Editing a nanobody against a helicase-associated domain-containing protein

The target is a helicase-associated domain-containing protein, possibly a single domain of it: MHPGQLTLLAQLGRDPVPAPGSQAGGQLPARERAFRRGLAAARFFLEREGHLDVPQRHIETLDDGDHVRLGQWLSNVRRRRSALSPQRQEALAELGL

The starting nanobody, numbered sequentially rather than by an antibody scheme: QVQLQESGGGLVQAGGSLRLSCATSTHIGNLINVAWFRQAPGKEREFVAVLNLLENRTDYANSVKNRFTISRDNAKNTVYLQMNSLKPEDTAVYYCAATWRVSIPRPPEKFNNWGQGTQVTVSS

This is the structural model for those sequences.
């Protein structure tokens, strides 16, 4: 698996369980954090551009300086929509997807 | 967009307690930052507390530290502000707000969605 594919799978919430040492009541699991960061990137793009026709290679920079491969993220959530949890499908529907 | 609805405001005596609720129109797991602000008559809207749901971290204005607690109930899609040891200076309209920013923001201009507010009045 390419490093980019691993990062993309992480953004879809398919990462392994977070490493030991995560505090109880602390950070969300890596998969959940990745999905919400992808969602945030999509909302910022949508608010800025007025649409979600995002180029496949587009990278969106979040306000904390982190990068999201938004084009790939959107392609994958559209393709795998039925496999996502109901809550995640709702979030995508709220984006107009 | 996400809709926010505050409730739980009212009249309470100084030293008393009150819990505000902010119901969200989306599953709370789809949110990033939810905050409380307040505005007293003739004053600017000021930050009270914020909950970052990615990091499960909170931040508070100095004036409310150790008296107010922000929390959530995922099953009810609700964020709470527990207000203890209330003082007359806590009298204000309290607003719930949300933002898609992933950092933990304090300024009100960083928040994209706002509720209509709920009045809290603390009598001496």
């Amino acid at each position: 698996m390419h490093p980019g594919q691993l990062t993309l799978l992480a953004q879809l919430g398919r990462d392994p369980v977070p490493a030991p040492g995560s505090q109880a009541g602390g950070q969300l699991p890596a998969r959940e954090r990745a999905f919400r960061r992808g969602l945030a990137a999509a909302r910022f793009f949508l608010e800025r551009e007025g649409h979600l026709d995002v180029p496949q290679r587009h990278i969106e920079t979040l306000d904390d300086g982190d990068h999201v491969r938004l084009g790939q993220w959107l392609s994958n959530v559209r393709r795998r929509r039925s496999a996502l949890s109901p809550q995640r499908q709702e979030a995508l529907a709220e984006l107009g997807l | 967009q996400v809709q926010l609805q505050e409730s739980g405001g009212g009249l309470v005596q100084a030293g008393g307690s009150l819990r505000l609720s902010c119901a969200t129109s989306t599953h709370i797991g789809n949110l990033i930052n939810v905050a409380w602000f307040r505005q007293a008559p003739g004053k600017e809207r000021e930050f009270v507390a914020v909950l970052n749901l990615l990091e499960n971290r909170t931040d508070y204005a100095n004036s409310v530290k150790n008296r107010f607690t922000i929390s959530r109930d995922n099953a009810k899609n609700t964020v709470y502000l527990q207000m203890n040891s209330l003082k007359p200076e806590d009298t204000a309209v309290y607003y719930c707000a949300a933002t898609w920013r992933v950092s933990i923001p304090r300024p009100p201009e960083k928040f994209n969605n706002w509720g209509q507010g709920t009045q809290v009045t603390v009598s001496s």

All structures and outcomes here are computed predictions, and none is measured.

1. The first variant combines p.Ile28Thr, p.Asn30Phe and p.Leu31Phe in the binder's CDR1. Ile28 grazes target Arg36, Asn30 hydrogen-bonds to the backbone of target Gln87 and touches Ala91, and Leu31 makes a backbone hydrogen bond to target Arg36. In this variant, predicted recognition of the target is improved over the starting design. Thr28 meets target Gln87 and Glu90, Phe31 keeps the backbone bond, and Phe30 lies against target Phe35, Arg36, Leu39, Gln87, Arg88 and Ala91. Burying this ring between helices plausibly outweighs the hydrogen bonds lost as the binder shifts, though no edit is tested alone. This variant becomes the current lead.

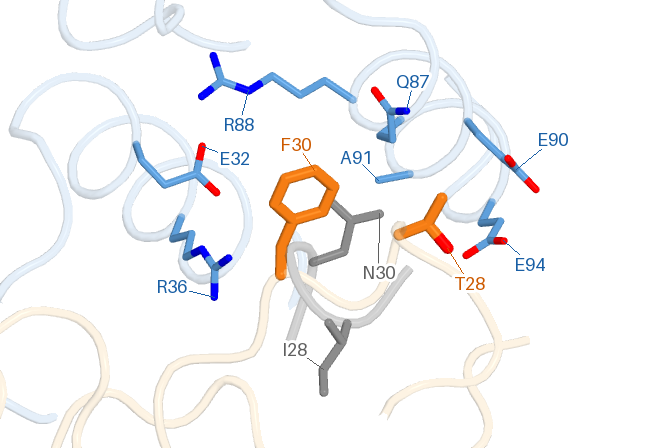
The p.Asn30Phe and p.Ile28Thr edits, with old side chains gray, new ones orange, and target residues including Arg36, Gln87 and Glu90 blue. The close-ups each come from a single predicted structure, whose polar contacts are dashed; the text goes by what most predictions agree on, which may be fewer bonds.

2. The edit p.Arg101Tyr replaces a CDR3 arginine that rests against target Phe44. It leaves the binder's predicted hold on the target about as it was. Tyr101 still touches Phe44 and also reaches target Asp63, so either side chain seems able to supply the modest packing here. The current lead keeps arginine.

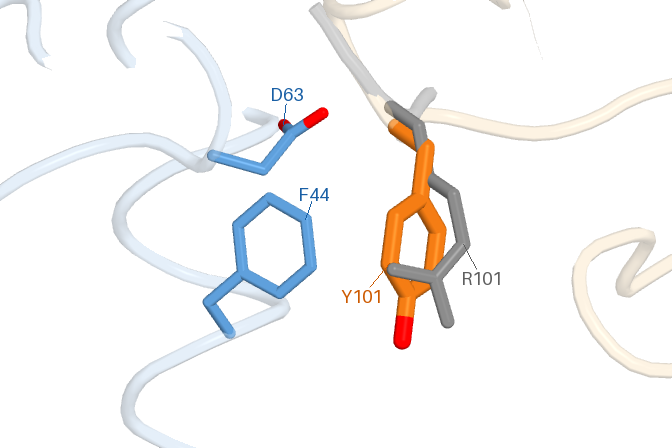
The p.Arg101Tyr edit beside target Phe44 and Asp63.

3. Next come p.His27Leu, p.Phe30Leu and p.Leu54Phe. Binder His27 touches target Gln87, Phe30 sits between the target helices, and Leu54 in CDR2 lies along target Arg33, Arg36 and Arg37. With these edits, predicted binding weakens sharply. Leu27 retains its contact, and Phe54 adds target Leu28 and a backbone bond to target Gln27, but Leu30 no longer reaches target Arg88. Poorer filling at position 30 or crowding at 54 could be responsible. All three edits are dropped.

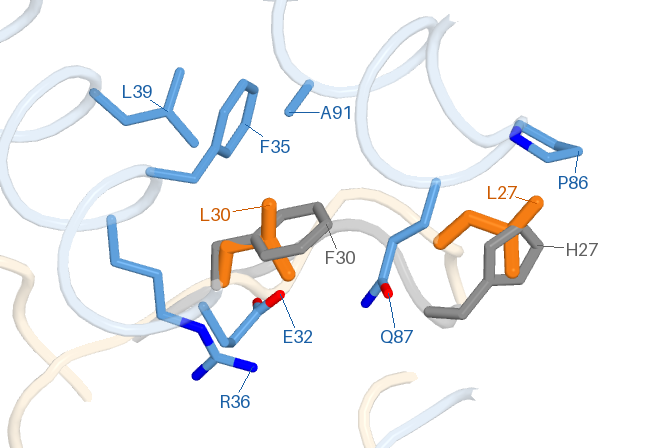
The p.Phe30Leu and p.His27Leu edits near target Phe35, Arg36, Leu39 and Gln87.

4. The edit p.Val102Ala trims a CDR3 residue that touches target Leu62 and Asp64 and bonds through its backbone to Asp63. In this binder, the edit boosts predicted binding. Ala102 keeps all those contacts, while binder Trp100 gains target Ala40 and binder Asn74 bonds to the backbone of target Gly26. The smaller side chain probably lets CDR3 settle more comfortably against the target loop. Ala102 joins the current lead.

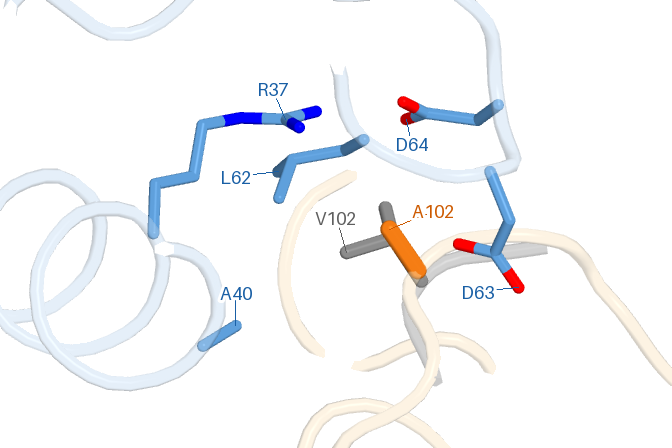
The p.Val102Ala edit beside target Leu62, Asp63 and Asp64.

5. This variant pairs p.Phe30Leu with p.Phe31Tyr. Binder Phe30 occupies its helical patch, now including target Glu32, and Phe31 bonds through its backbone to target Arg36. Modelled recognition of the target is poorer than in the current lead. Tyr31 preserves the bond, but Leu30 loses Glu32 and binder His27 leaves target Gln87. Leucine may cover the patch less well than a flat ring, although a cost from Tyr31 cannot be excluded. Neither edit is kept.

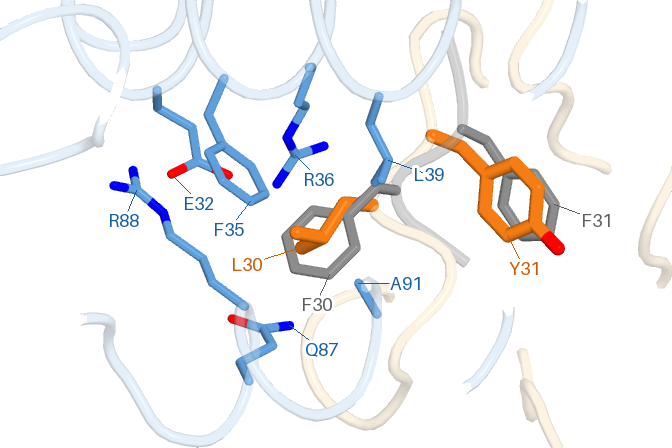
The p.Phe30Leu and p.Phe31Tyr edits near target Glu32, Arg36, Leu39 and Gln87.

6. Here p.Phe30Leu accompanies p.Leu53Val and p.Asn56Arg. Binder Phe30 spans the helical patch, Leu53 touches target Leu28, and Asn56 bonds to the backbone of target Gly25 and touches Gln27. The edits leave the computed hold on the target far looser than in the current lead. Leu30 loses target Glu32, Arg88 and Ala91, Val53 only brushes the target, and Arg56 trades the hydrogen bond for contact with target Gly26. Losses in both CDR1 and CDR2 probably add up, and the current lead stands.

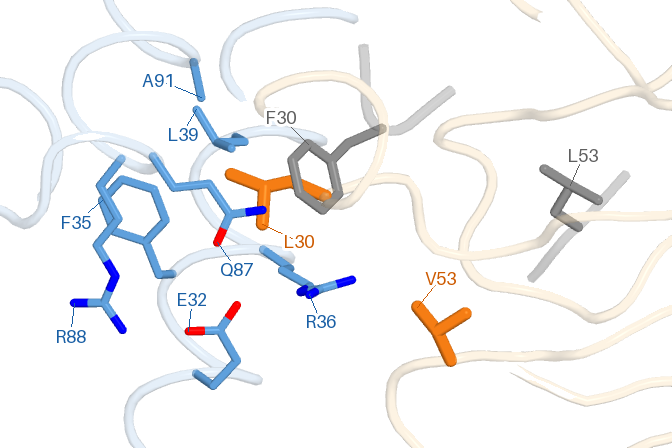
The p.Phe30Leu and p.Leu53Val edits, with target Phe35, Arg36, Arg88 and Ala91.

7. The edits are p.Asn56Thr, p.Arg101Tyr and p.Ser103His. Binder Asn56 bonds to target Gly25, Arg101 now only skims target Asp63, and Ser103 bonds to Asp63 through both backbone and side chain. With these edits, predicted binding weakens. Thr56 loses its hydrogen bond, Tyr101 makes little contact, and His103 retains the packing and backbone bond but not the side-chain bond. Since Tyr101 alone is roughly neutral in variant 2, the cost more likely lies at 56 or 103. The variant is set aside.

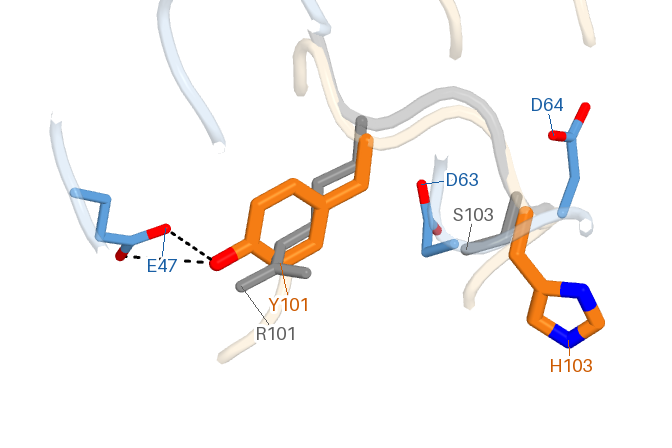
The p.Ser103His and p.Arg101Tyr edits near target Glu47, Asp63 and Asp64, with the old binder laid onto the new pose.

8. The pair p.Phe30Tyr and p.Arg101Lys adds a hydroxyl to the ring between the target helices and swaps the basic residue near target Asp63. In this binder, the pair reduces expected binding. Tyr30 keeps the ring's contacts and bonds to the backbone of target Arg88, while Lys101 stays peripheral. However, the bonds from binder Gly29 to target Arg43 and from binder Asn74 to target Gly26 disappear. Accommodating the hydroxyl may cost more than its bond returns. Neither edit is retained.

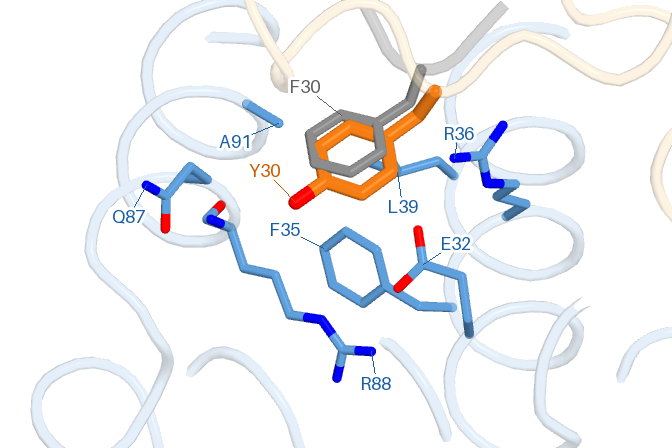
The p.Phe30Tyr edit among target Phe35, Leu39, Arg88 and Ala91.

9. This variant carries p.Thr28Ile, p.Ala102Val and p.Ser103Lys. Binder Thr28 touches target Gln87 and Glu90, while Ala102 and Ser103 grip the target loop around Asp63. Predicted recognition is poorer than in the current lead. The binder shifts, Ile28 finds no stable partner, Val102 keeps alanine's contacts, and Lys103 keeps the backbone bond without serine's side-chain bond. Reversing the favorable edit of variant 4 is a likely contributor, and the current lead is unchanged.

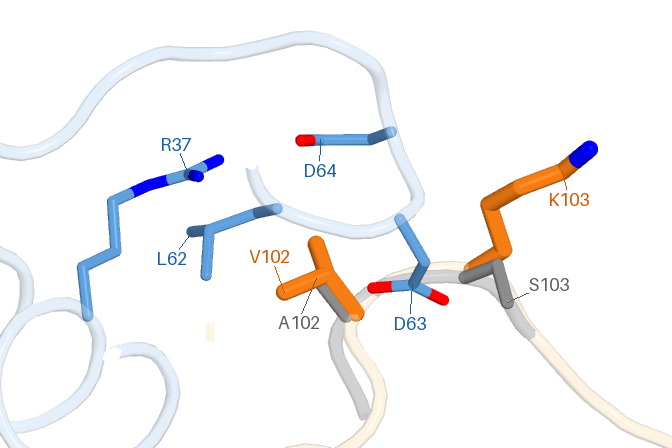
The p.Ala102Val and p.Ser103Lys edits near target Leu62, Asp63 and Asp64, with the old binder laid onto the new pose.

10. Now p.Phe30Asp and p.Trp100Tyr join p.Ser103Lys. Binder Phe30 covers the helical patch, Trp100 lies on target Ala40, Arg43 and Phe44, and Ser103 bonds to target Asp63. The edits leave the modelled hold on the target much looser. In a shifted pose, Asp30 abandons the patch for a salt bridge with Arg43, close to the like charge of target Glu94. Tyr100 touches only Arg43, and Lys103 keeps the backbone bond. Lost packing at both aromatic sites probably explains the drop. Nothing is carried forward.

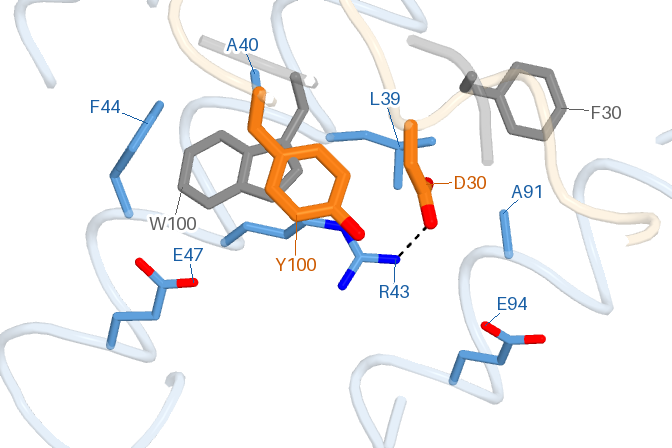
The p.Phe30Asp and p.Trp100Tyr edits near target Leu39, Arg43, Phe44 and Glu94.

11. The edits p.Gly29Tyr and p.Leu53Asn replace a glycine whose backbone bonds to target Arg43 and a leucine touching target Leu28. With them, predicted binding weakens greatly. Tyr29 engages target Arg36 instead, the binder moves, and its His27, Thr28 and Phe30 each lose some contact. Asn53 scarcely reaches Leu28. Bulk at 29 may displace CDR1, and a polar residue at 53 may suit its nonpolar neighbor poorly. Both edits are discarded.

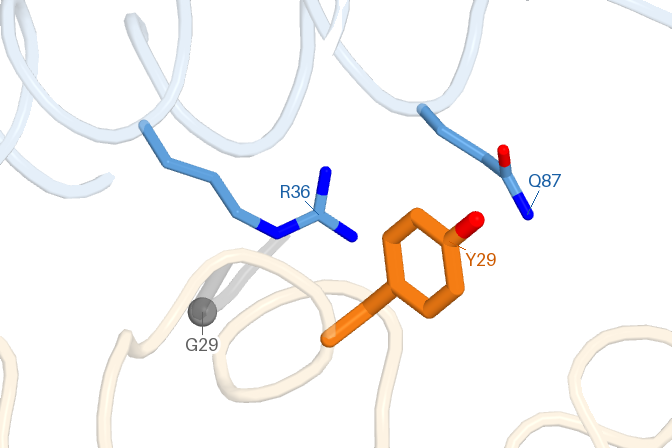
The p.Gly29Tyr edit near target Arg36 and Gln87, with the old binder laid onto the new pose.

12. The next pair is p.Gly29Ala and p.Arg101Gln, at the glycine bonded to target Arg43 and the arginine skimming target Asp63. In this binder, the pair does not appreciably alter predicted binding. Ala29 keeps the backbone bond, Gln101 touches target Phe44 and Asp63, and contacts gained in CDR2 accompany losses elsewhere. A methyl group apparently fits at 29, and 101 again looks tolerant. The current lead stays.

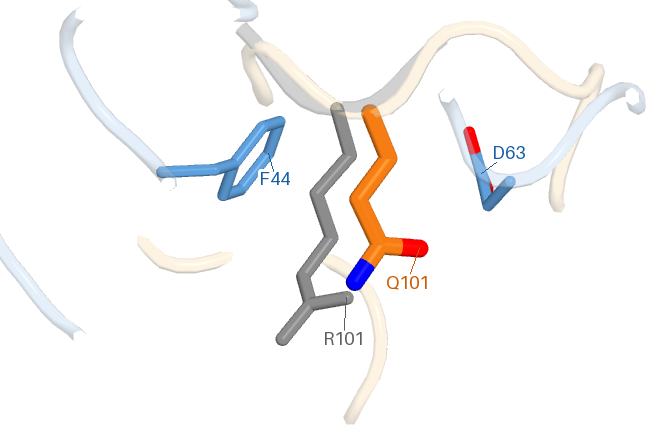
The p.Arg101Gln edit beside target Phe44 and Asp63.

13. The single edit p.Trp100Asp replaces the ring lying on target Ala40, Arg43 and Phe44. In this variant, computed recognition is poorer than in the current lead. Asp100 forms a salt bridge with Arg43 but gives up Ala40 and Phe44, and binder Gly29 loses its bond to Arg43. A charge pair, which must compete with water, seems a poor substitute for broad aromatic packing. Trp100 remains.

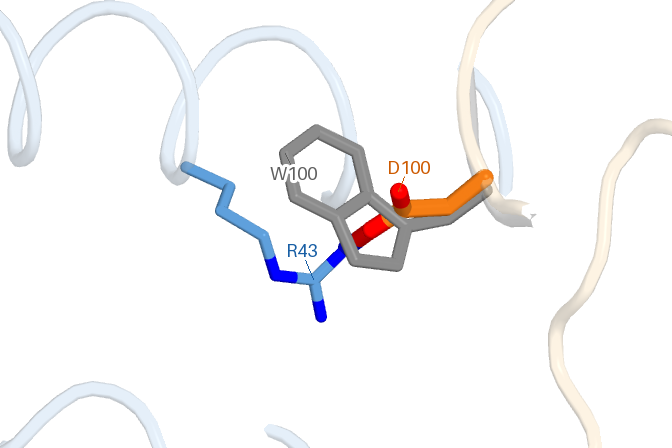
The p.Trp100Asp edit beside target Arg43, with the old binder laid onto the new pose.

14. This variant combines p.Ser103Lys and p.Asn112Asp in CDR3. Ser103 bonds to target Asp63 and touches Asp64, whereas Asn112 has no lasting target contact. The edits leave the predicted hold on the target tighter. Lys103 keeps the backbone bond and packing, so serine's hydroxyl is dispensable, and Asp112 stays off the interface. Lysine's charge may suit the acidic loop, but no salt bridge appears, and the contacts do not explain the gain. Its companion edits may have masked a benefit in variants 9 and 10. Both edits enter the current lead.

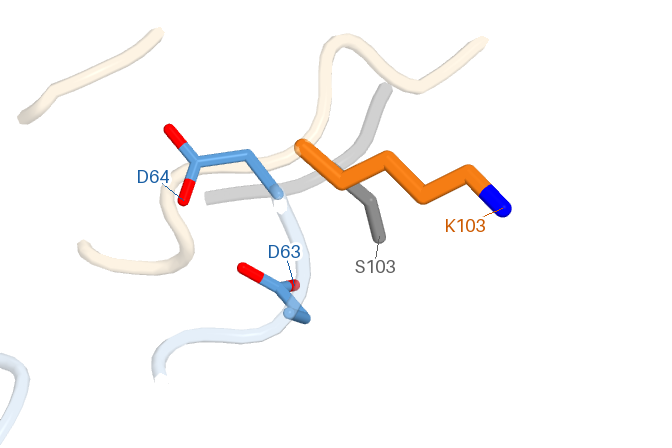
The p.Ser103Lys edit beside target Asp63 and Asp64.

15. The edits p.Phe31Glu and p.Pro105Arg change a CDR1 residue bonded through its backbone to target Arg36 and a CDR3 proline with no regular target partner. With them, predicted binding improves. Glu31 keeps the bond and Arg105 makes no stable contact, but binder Arg101 regains target Phe44 and binder Arg106 forms a salt bridge with target Asp63. Removing proline may let CDR3 rearrange, and glutamate may complement the arginine-rich target helix, though the two effects cannot be separated. Both are carried forward.

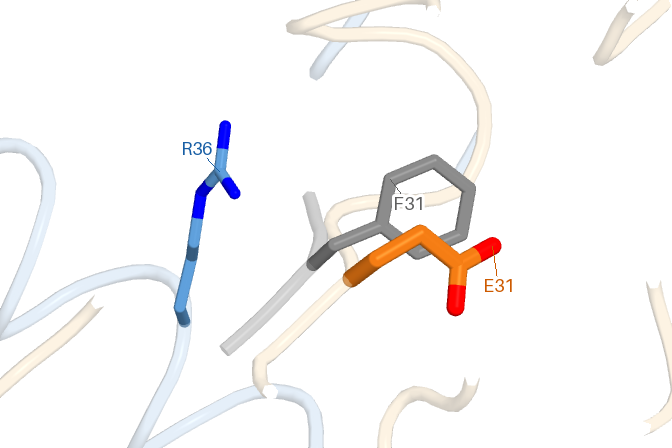
The p.Phe31Glu edit beside target Arg36.

16. The edit p.Thr26Val changes a CDR1 residue that has no persistent target contact in the current lead. In this binder, it makes essentially no difference to predicted binding. Val26 also stays clear of the target, which probably explains why exchanging a hydroxyl for a methyl matters little. Thr26 is kept.

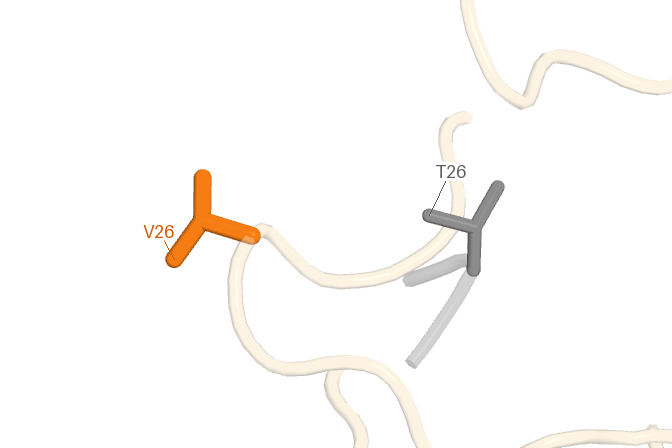
The p.Thr26Val edit, with the old binder laid onto the new pose and no target residue near enough to draw.

The best design is variant 15, which has a confidently modelled interface and is predicted to bind far better than the starting nanobody. Relative to that start, it carries p.Ile28Thr, p.Asn30Phe, p.Leu31Glu, p.Val102Ala, p.Ser103Lys, p.Pro105Arg and p.Asn112Asp.

Its sequence is: QVQLQESGGGLVQAGGSLRLSCATSTHTGFEINVAWFRQAPGKEREFVAVLNLLENRTDYANSVKNRFTISRDNAKNTVYLQMNSLKPEDTAVYYCAATWRAKIRRPPEKFDNWGQGTQVTVSS

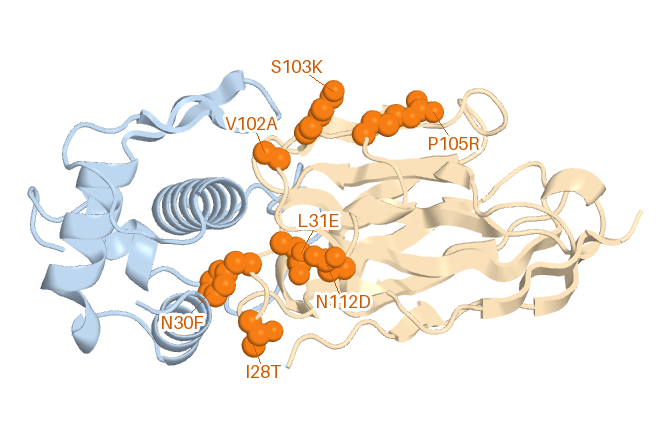
The whole final complex, with the target pale blue, the binder pale orange and side chains that differ from the start as orange spheres.

Against this target, the predictions favor two aromatic anchors on the binder: Phe30 against the helical patch around target Phe35, Leu39 and Ala91, and Trp100 across target Ala40, Arg43 and Phe44. The target's acidic loop is held by backbone bonds from binder positions 102 and 103, with alanine preferred to valine at 102 and binder Arg106 pairing with target Asp63. The favored design also keeps glycine at 29, where alanine appears tolerated, along with leucines at 53 and 54 and a hydrogen-bonding asparagine at 56. An acidic residue at 31 and basic ones at 103 and 105 belong to favorable pairs of edits, while positions 26 and 101 tolerate some change.

The predictions disfavor aspartate at 100 and variants with leucine, tyrosine or aspartate at 30, a bulky residue at 29, or a smaller or polar one at 53, although only the first of these is tested alone. Above all, they favor preserving the fit of the two aromatic anchors over trading it for a new hydrogen bond or salt bridge.